# Editing a minibinder against a bacterial acyltransferase

The starting design was an 85-residue minibinder that laid its first helix across bacterial UDP-3-O-(3-hydroxymyristoyl)glucosamine N-acyltransferase, an enzyme of lipid A synthesis.

Target sequence: MAGLIIFGAGPFAQLVCRYATNDLGIQVHAFTVDESYLPEGISELDGIPLLGWQTVRNRFTPTDVMLFVAVGYRSMPGRASVYRAIKQCGYPLANLMHPAAWIATDAVIGDNVIVMPGAVIETGVKLGSNNVVWSNATLCHDSNIGDHNFIAANATLGGNVTIGARNFIGFSAVVMQGRRIGDDTLIGAQSMVNRDTEDLCVYVGVPARRLRTLDPATAVTVSDPV

Starting binder: MEINIELLIKMALAIAAFAIRNLLQRFRSQGNADLKAEVTKDGDNVKIKIKITSKNPKVARSQARQIKKAIQKIAKESKKAKKKR

Predicted starting complex, target first:
């Protein structure tokens, strides 16, 4: 069976590896990062080799493996940037769909998407590339989600919702039916969005209201893990 | 009822294997039929074998039709992606 190479070495990349190997039965050949990011004294993560990106390109051709770009949510523009750079290198990018997810057969999904256990993607949904749909998140019918979003655990997008790009939708947040989330926007955990949002903003609360605007240069950044 | 689908598609083995895995996961999650697949290299092509088993013949035939159509769409989209590289 064809194997996977994971671009990334952080906690998200390691979690992706565990799901791929344990739950999907996919062989993971290596983790990889740019050579300048290789940590000293570390050649493996969870028993899987950690290789520089150039070494991977020398050992594996685009017909031999698929890649998954596993950049977490620390910087949403960073997620997009790394995805684009790696996509241009010619390797096919995998979708990783957990066996415990429910995904409508007519849903349209891009590449480099991971769908976690318990997630639901309903009929008529269009989901772009480089999206994370975390555990128990629900994307209700006919919603249209762009690229590079991180949809955290148990979030619910109502029917006919539109989500732009590079958004972080917080844990257990609700986006009401028919609402539109722009680009580069953070929806706080447990918030209920009952109005369309602006771009480059943080929305929190029940009902959610704009808490602040974001600097366009950095856009959505989420704190280091606590 | 058991229905066997066999298709020969021009596609890289890695792409086909992942695509078929993901496709069948969606159909399996609906609980209507038992689905098993093999994806093997056959020269410049891949051979895709799918076994569909259901107690209900209408379900088996419907799933076979939908799965065959979906694989053909995947093959068509793969050709478009190659041309854009």
């Amino acid at each position: 069976m064809a194997g996977l190479i994971i671009f990334g070495a952080g906690p998200f990349a390691q979690l992706v590896c565990r799901y791929a190997t344990n739950d999907l039965g996919i062989q993971v050949h290596a983790f990889t990062v740019d050579e300048s990011y290789l940590p000293e004294g570390i050649s493996e993560l969870d028993g899987i080799p950690l290789l520089g990106w150039q070494t991977v390109r020398n050992r594996f051709t685009p017909t031999d493996v698929m890649l998954f770009v596993a950049v977490g949510y620390r910087s949403m523009p960073g997620r997009a940037s790394v995805y684009r750079a790696i996509k241009q290198c010619g390797y096919p990018l995998a979708n990783l769909m957990h066996p415990a997810a429910w995904i409508a057969t007519d849903a349209v999904i891009g590449d480099n998407v991971i769908v976690m256990p318990g997630a639901v993607i309903e009929t008529g949904v269009k989901l772009g590339s480089n999206n994370v749909v975390w555990s128990n998140a629900t994307l209700c019918h006919d919603s249209n989600i762009g690229d590079h979003n991180f949809i955290a655990a148990n979030a619910t997008l109502g029917g006919n919702v539109t989500i732009g790009a590079r958004n972080f939708i917080g844990f257990s947040a609700v986006v009401m039916q028919g609402r539109r989330i722009g680009d580069d926007t953070l929806i706080g955990a447990q918030s209920m969005v009952n109005r369309d949002t602006e771009d480059l903003c943080v929305y929190v609360g029940v009902p959610a209201r704009r808490l602040r605007t974001l600097d366009p240069a950095t856009a959505v950044t989420v704190s280091d893990p606590v | 009822m058991e229905i066997n689908i066999e298709l020969l598609i021009k596609m890289a083995l890695a792409i086909a294997a992942f695509a078929i895995r993901n496709l069948l996961q969606r159909f399996r999650s609906q609980g209507n039929a038992d689905l098993k697949a093999e994806v093997t290299k056959d020269g410049d092509n891949v051979k895709i074998k799918i076994k569909i088993t259901s107690k209900n013949p209408k379900v088996a035939r419907s799933q076979a039709r939908q799965i065959k159509k979906a694989i053909q769409k995947i093959a068509k989209e793969s050709k478009k992606a190659k041309k854009k590289r």

Early in that helix, binder A14 and I15 rested on target V65 and P92, and binder F18 sat in a hydrophobic patch. Further along, binder R21, N22, Q25 and R26 hydrogen-bonded to the target's backbone, while S29 and Q30 met target W102. All structures and effects described here came from comparing computed models, and none was measured. Each mutant was made from the best design so far, called the baseline, and compared with it.

## N22V

Binder N22 hydrogen-bonded to the backbone of target N95 and lay against N95 and M97. With valine there, the binder was predicted to be a far weaker hit than the baseline. It could not be placed reliably on the target, plausibly because valine's side chain cannot form that hydrogen bond.

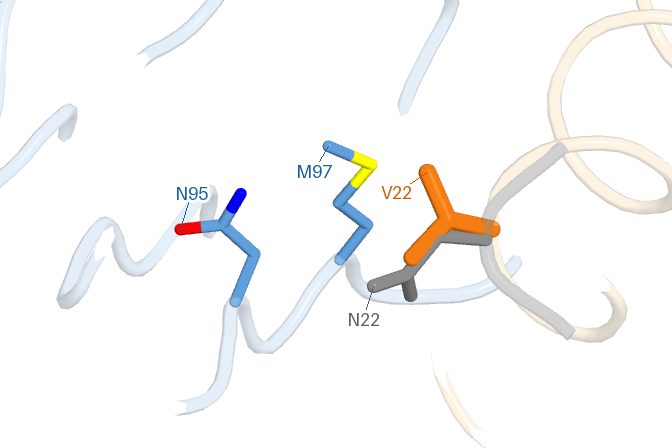
N22V is overlaid on the baseline pose, with the old side chain gray, the new one orange and target N95 and M97 blue. In every panel, a dashed line is a polar contact in that particular model; only those that persist from model to model count as bonds in the text.

## R26D+Q66N+R85Y

Binder R26 touched target I103 and T105 and bonded to the A107 backbone. Q66, in the second helix, had no steady partner, and terminal R85 bonded to the backbone of target G90. Modeling suggested that these edits greatly loosened binding. No dependable pose emerged. Aspartate lacks arginine's reach, but its share of the loss was not isolated.

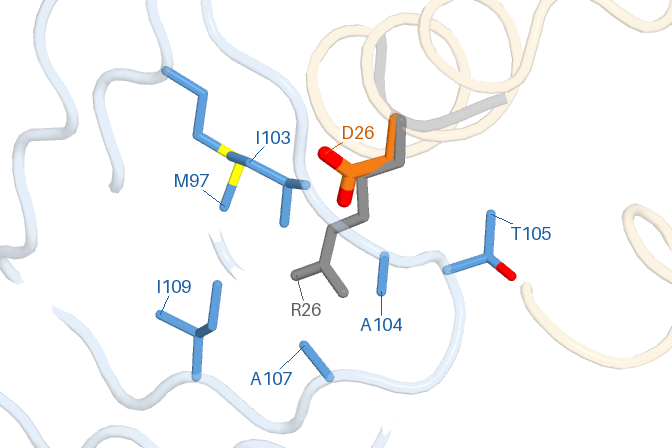
R26D is overlaid on the baseline pose near target I103, T105 and A107.

## F18L+F27I+Q30Y

Binder F18 nestled among target G3, L4, I26, M66 and A94, while F27 touched target T105 and Q30 touched target W102. This mutant was expected to bind far less avidly than the baseline. Its position was uncertain. Leucine may have underfilled the hydrophobic patch, though either accompanying edit could also have mattered.

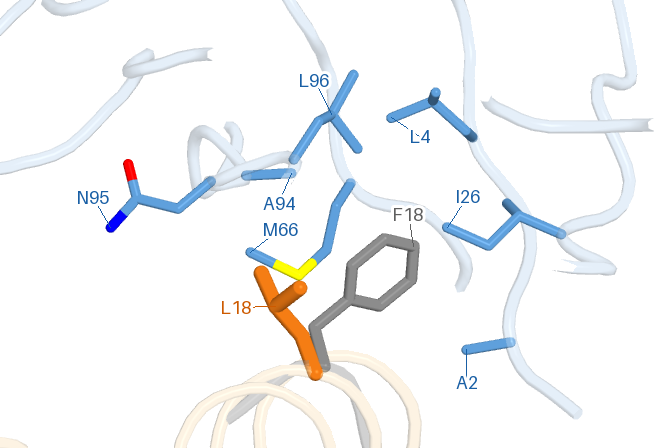
F18L is overlaid on the baseline pose among target L4, I26, M66 and A94.

## F18S+R21K+R26L

Along with F18 and R26, this mutant changed binder R21, which bonded to the backbone of target L24 and leaned on I26. In the prediction, it seemed to bind far less strongly than the baseline. No clear arrangement was found, perhaps because a large hydrophobic ring and both arginines went at once.

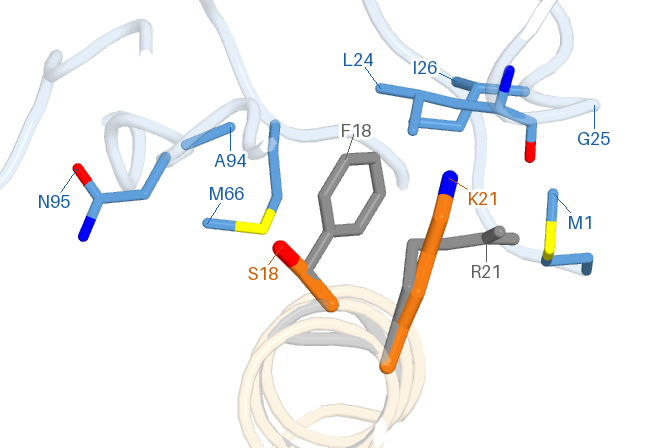
F18S and R21K are overlaid on the baseline pose near target L24, I26 and M66.

## F27K

Binder F27, late in the first helix, rested on target T105. When evaluated, lysine there was predicted to hurt binding badly. The new side chain only grazed T105, suggesting that a flexible, charged chain was a poor substitute for the ring's broad surface.

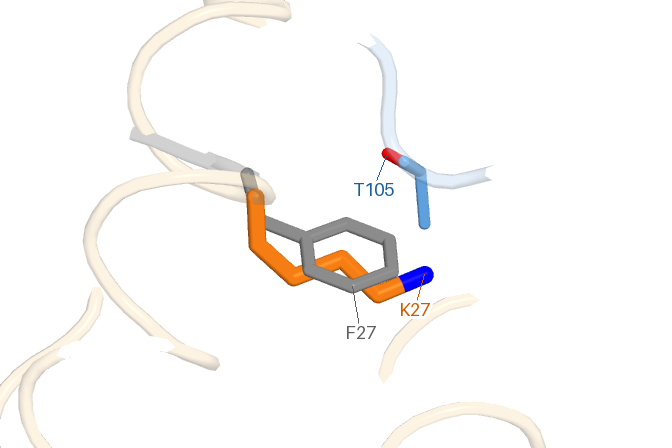
F27K is shown beside target T105.

## N22F+Q25H+R26L

Binder N22, Q25 and R26 bonded to the target backbone at N95, H98 and A107, respectively, and Q25 also touched P99. The model suggested much looser binding than the baseline's. It offered no trustworthy pose. Phenylalanine and leucine side chains cannot supply such bonds, which may explain part of the loss.

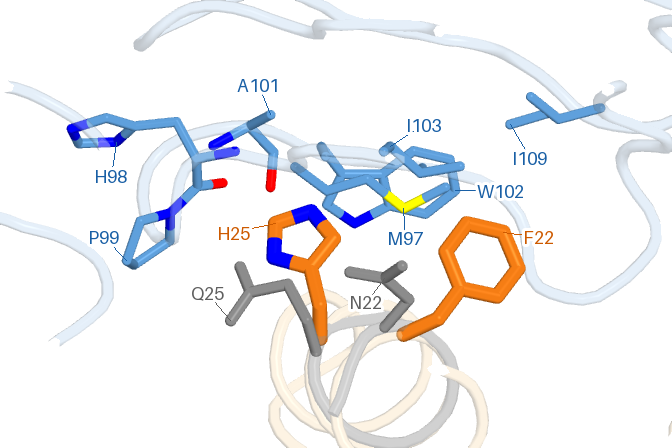
Q25H and N22F are overlaid on the baseline pose near target M97, H98 and P99.

## R26G+F27M+R85M

Binder R26 and F27 both lay against target T105, and R85 bonded to target G90. The mutant was expected to bind far less avidly than the baseline. Its placement was unresolved. Glycine removes a side chain and tends to destabilize helices, a plausible contributor among these edits.

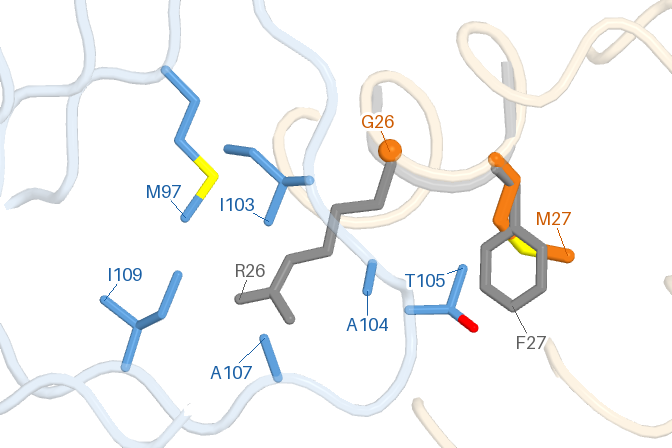
R26G and F27M are overlaid on the baseline pose near target I103, T105 and A107.

## A81F

Binder A81, in a loop near the chain's end, had no lasting contact with the target. The phenylalanine variant seemed, as modeled, to bind more strongly than the baseline, which was still the starting design.

The ring settled against target Y91 and P92, whose own rings offer good surfaces for aromatic packing. Elsewhere, binder R26 gained contact with target M97 and a bond to the A104 backbone, and binder Q30 bonded to the backbone of target I103. The added foothold may have helped seat the helix. A81F was carried forward.

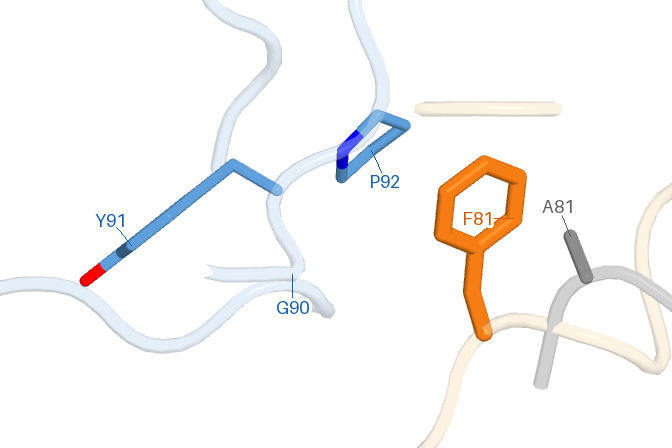
A81F is shown near target G90, Y91 and P92, with the old binder overlaid on the new pose.

## A12T

Binder A12, a loop residue just before the first helix, touched target T63. On evaluation, threonine was predicted to hurt binding relative to the new baseline. It still touched T63, and a close approach of like charges between binder K80 and target K87 disappeared. These contacts did not explain the decline.

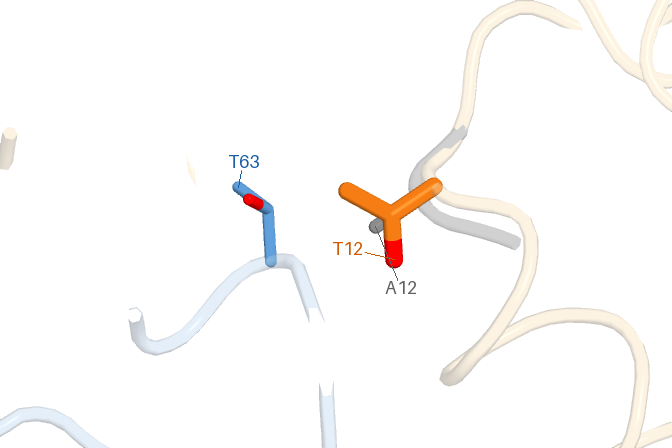
A12T is shown beside target T63.

## F18Y

This edit added a hydroxyl to binder F18, in the patch around target L4, I26 and M66. The resulting binder was predicted to be a far weaker hit than the baseline. No reliable pose remained. The patch probably lacked either room for the hydroxyl or a polar partner for it.

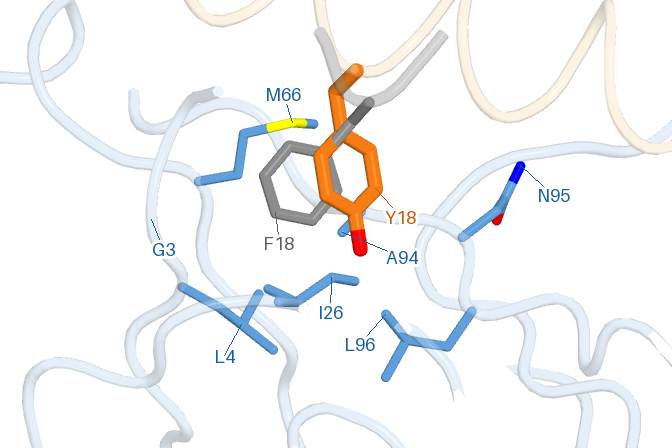
F18Y is shown among target L4, I26, M66 and A94.

## Q66K

Binder Q66, in the second helix, only brushed target T105. The modeled complex suggested that lysine left binding about unchanged. K66 made no consistent contact, as would fit a position at the interface's fringe, and the edit was not kept.

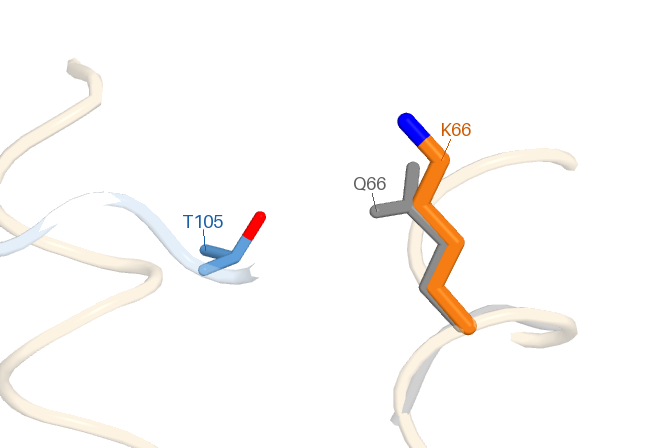
Q66K is shown near target T105.

## A14I

Binder A14 sat against target V65. The isoleucine mutant was expected to bind about as avidly as the baseline. The larger side chain also reached target A2, G3, T63, D64 and M66, but the cost of fitting it in may have offset the added packing. The baseline stayed.

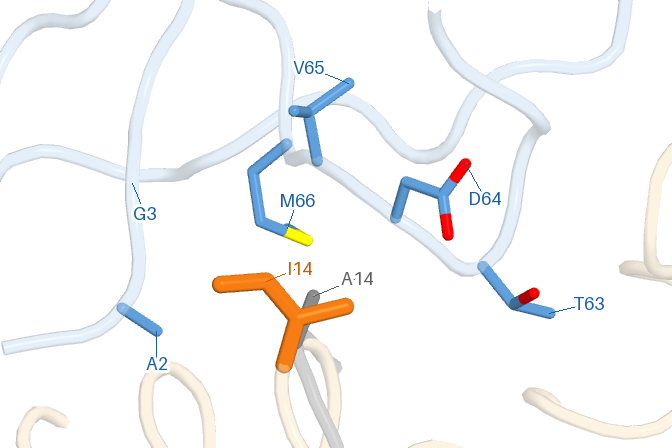
A14I is shown near target A2, D64, V65 and M66.

## A14Y+F27Y+S29Y

Binder A14 touched target V65 and F27 touched target T105, while S29 lay against target W102 and bonded to it through its own backbone. As computed, this variant seemed to bind far less strongly than the baseline. It found no definite seat. Tyrosine might have crowded either of the formerly small positions.

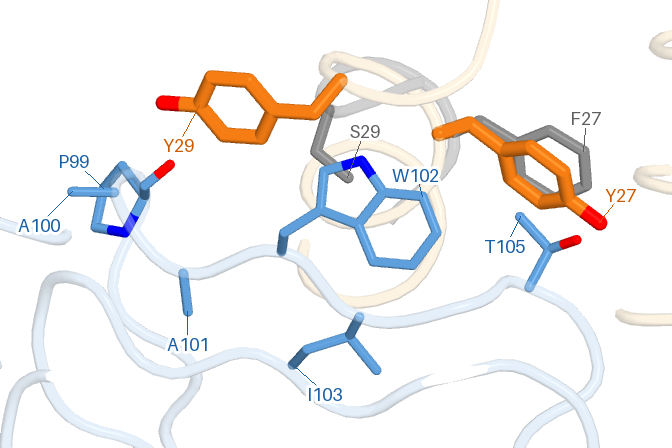
S29Y and F27Y are overlaid on the baseline pose near target W102 and T105.

## I15P+F18L+F27Y

Binder I15 rested on target P92, F18 filled the hydrophobic patch, and F27 met target T105. Evaluated together, the edits were predicted to hurt binding severely. The pose was doubtful. Proline could have disrupted the helix, and leucine could have left the patch partly empty.

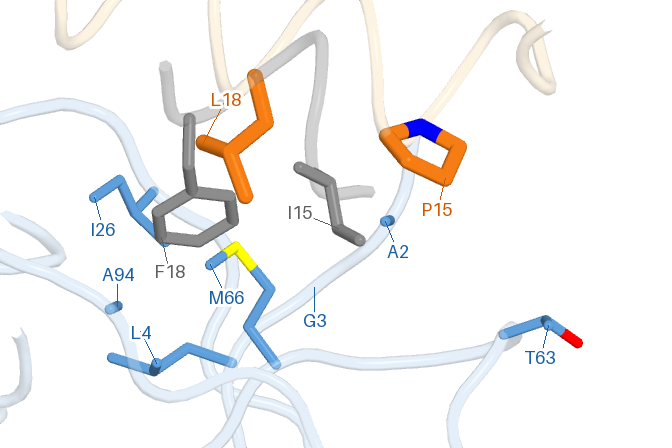
F18L and I15P are shown near target L4, I26, T63 and M66.

## A14V

Binder A14 still presented just a methyl group to target V65. With valine, the binder was predicted to be a stronger hit than the baseline. V14 touched target A2 and D64 as well as V65. Since isoleucine had reached further without benefit, the site probably suited a modest increase in size. A14V joined A81F in the baseline.

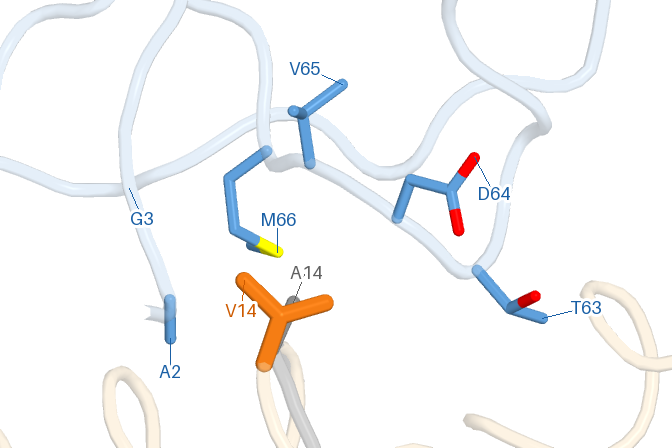
A14V is shown near target A2, D64 and V65.

## F18I+R26K+R85Y

Binder F18 occupied its usual patch, and R85 now had no steady partner. Binder R26 lay on target M97, I103 and T105 and bonded to the backbone of A104, T105 and A107. Modeling suggested that the edits loosened binding sharply. No convincing pose was found. Isoleucine lacks the flat ring and lysine the forked hydrogen-bonding group, so shape may have mattered even with hydrophobicity and charge preserved at those sites.

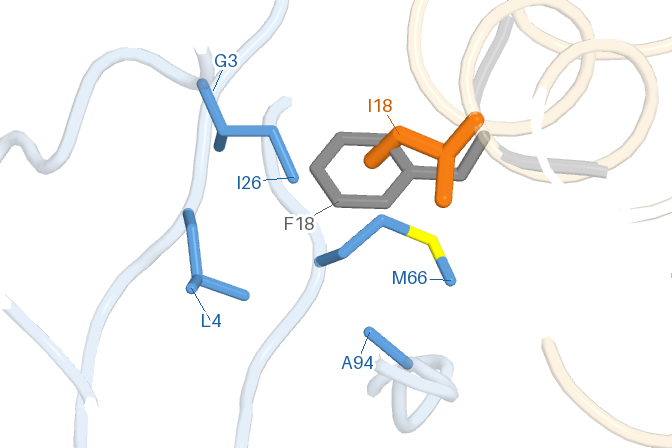
F18I is overlaid on the baseline pose among target L4, I26, M66 and A94.

## F27Y+Q63I+R85Q

Binder F27 touched target T105, whereas Q63, in the second helix, and R85 made no regular contact. The mutant was expected to bind more avidly than the baseline, and all its edits were kept.

Y27 remained on T105, and neither I63 nor Q85 engaged the target steadily. Binder R26 lost its contact with target M97 and its bond to the T105 backbone. The contacts did not account for the gain, and no single edit could be credited.

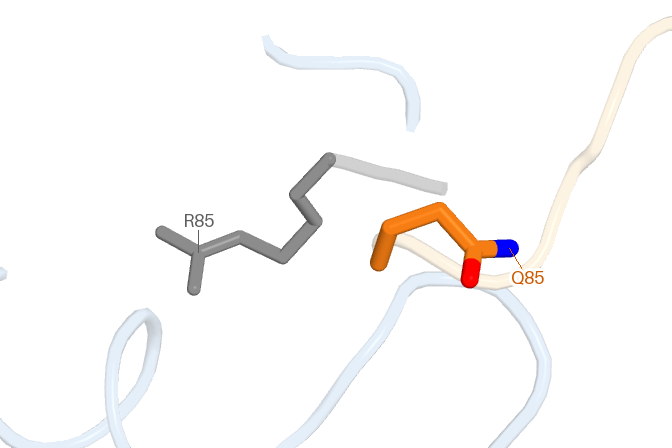
R85Q is shown with the old binder overlaid on the new pose and no target residue close enough to draw.

## The resulting design

The best design was A14V+F27Y+Q63I+A81F+R85Q. It had a confidently modeled interface and was predicted to bind far better than the start.

Final binder: MEINIELLIKMALVIAAFAIRNLLQRYRSQGNADLKAEVTKDGDNVKIKIKITSKNPKVARSIARQIKKAIQKIAKESKKFKKKQ

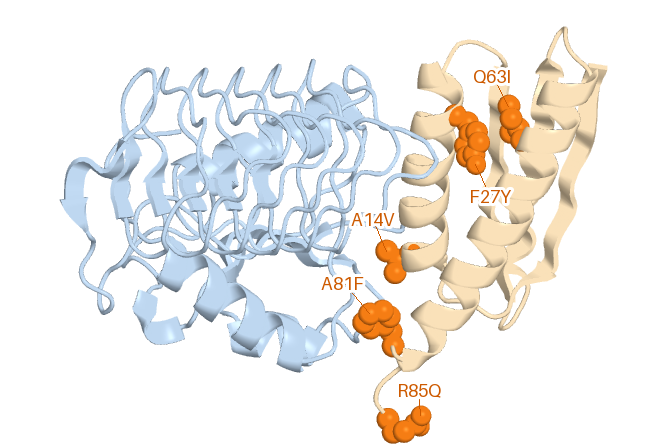
The whole final complex is shown with the target pale blue, the binder pale orange and the edited side chains as orange spheres.

## What this target wants from a binder

The predictions favored a helix with phenylalanine at binder position 18, set among target L4, I26, M66 and A94. They also favored keeping binder R21, N22, Q25 and R26, which hydrogen-bonded to the target's backbone, although only N22 was tested alone. Around this core, they preferred valine at binder position 14, an aromatic ring at 27 against target T105, and phenylalanine at 81 against target Y91 and P92.

The single edits to avoid, by these predictions, were F18Y, N22V, F27K and, less severely, A12T. Every combination that replaced binder F18 or R26 also fared far worse. Broader contact was not enough in itself: at position 14, the predictions favored valine even though isoleucine touched more of the target.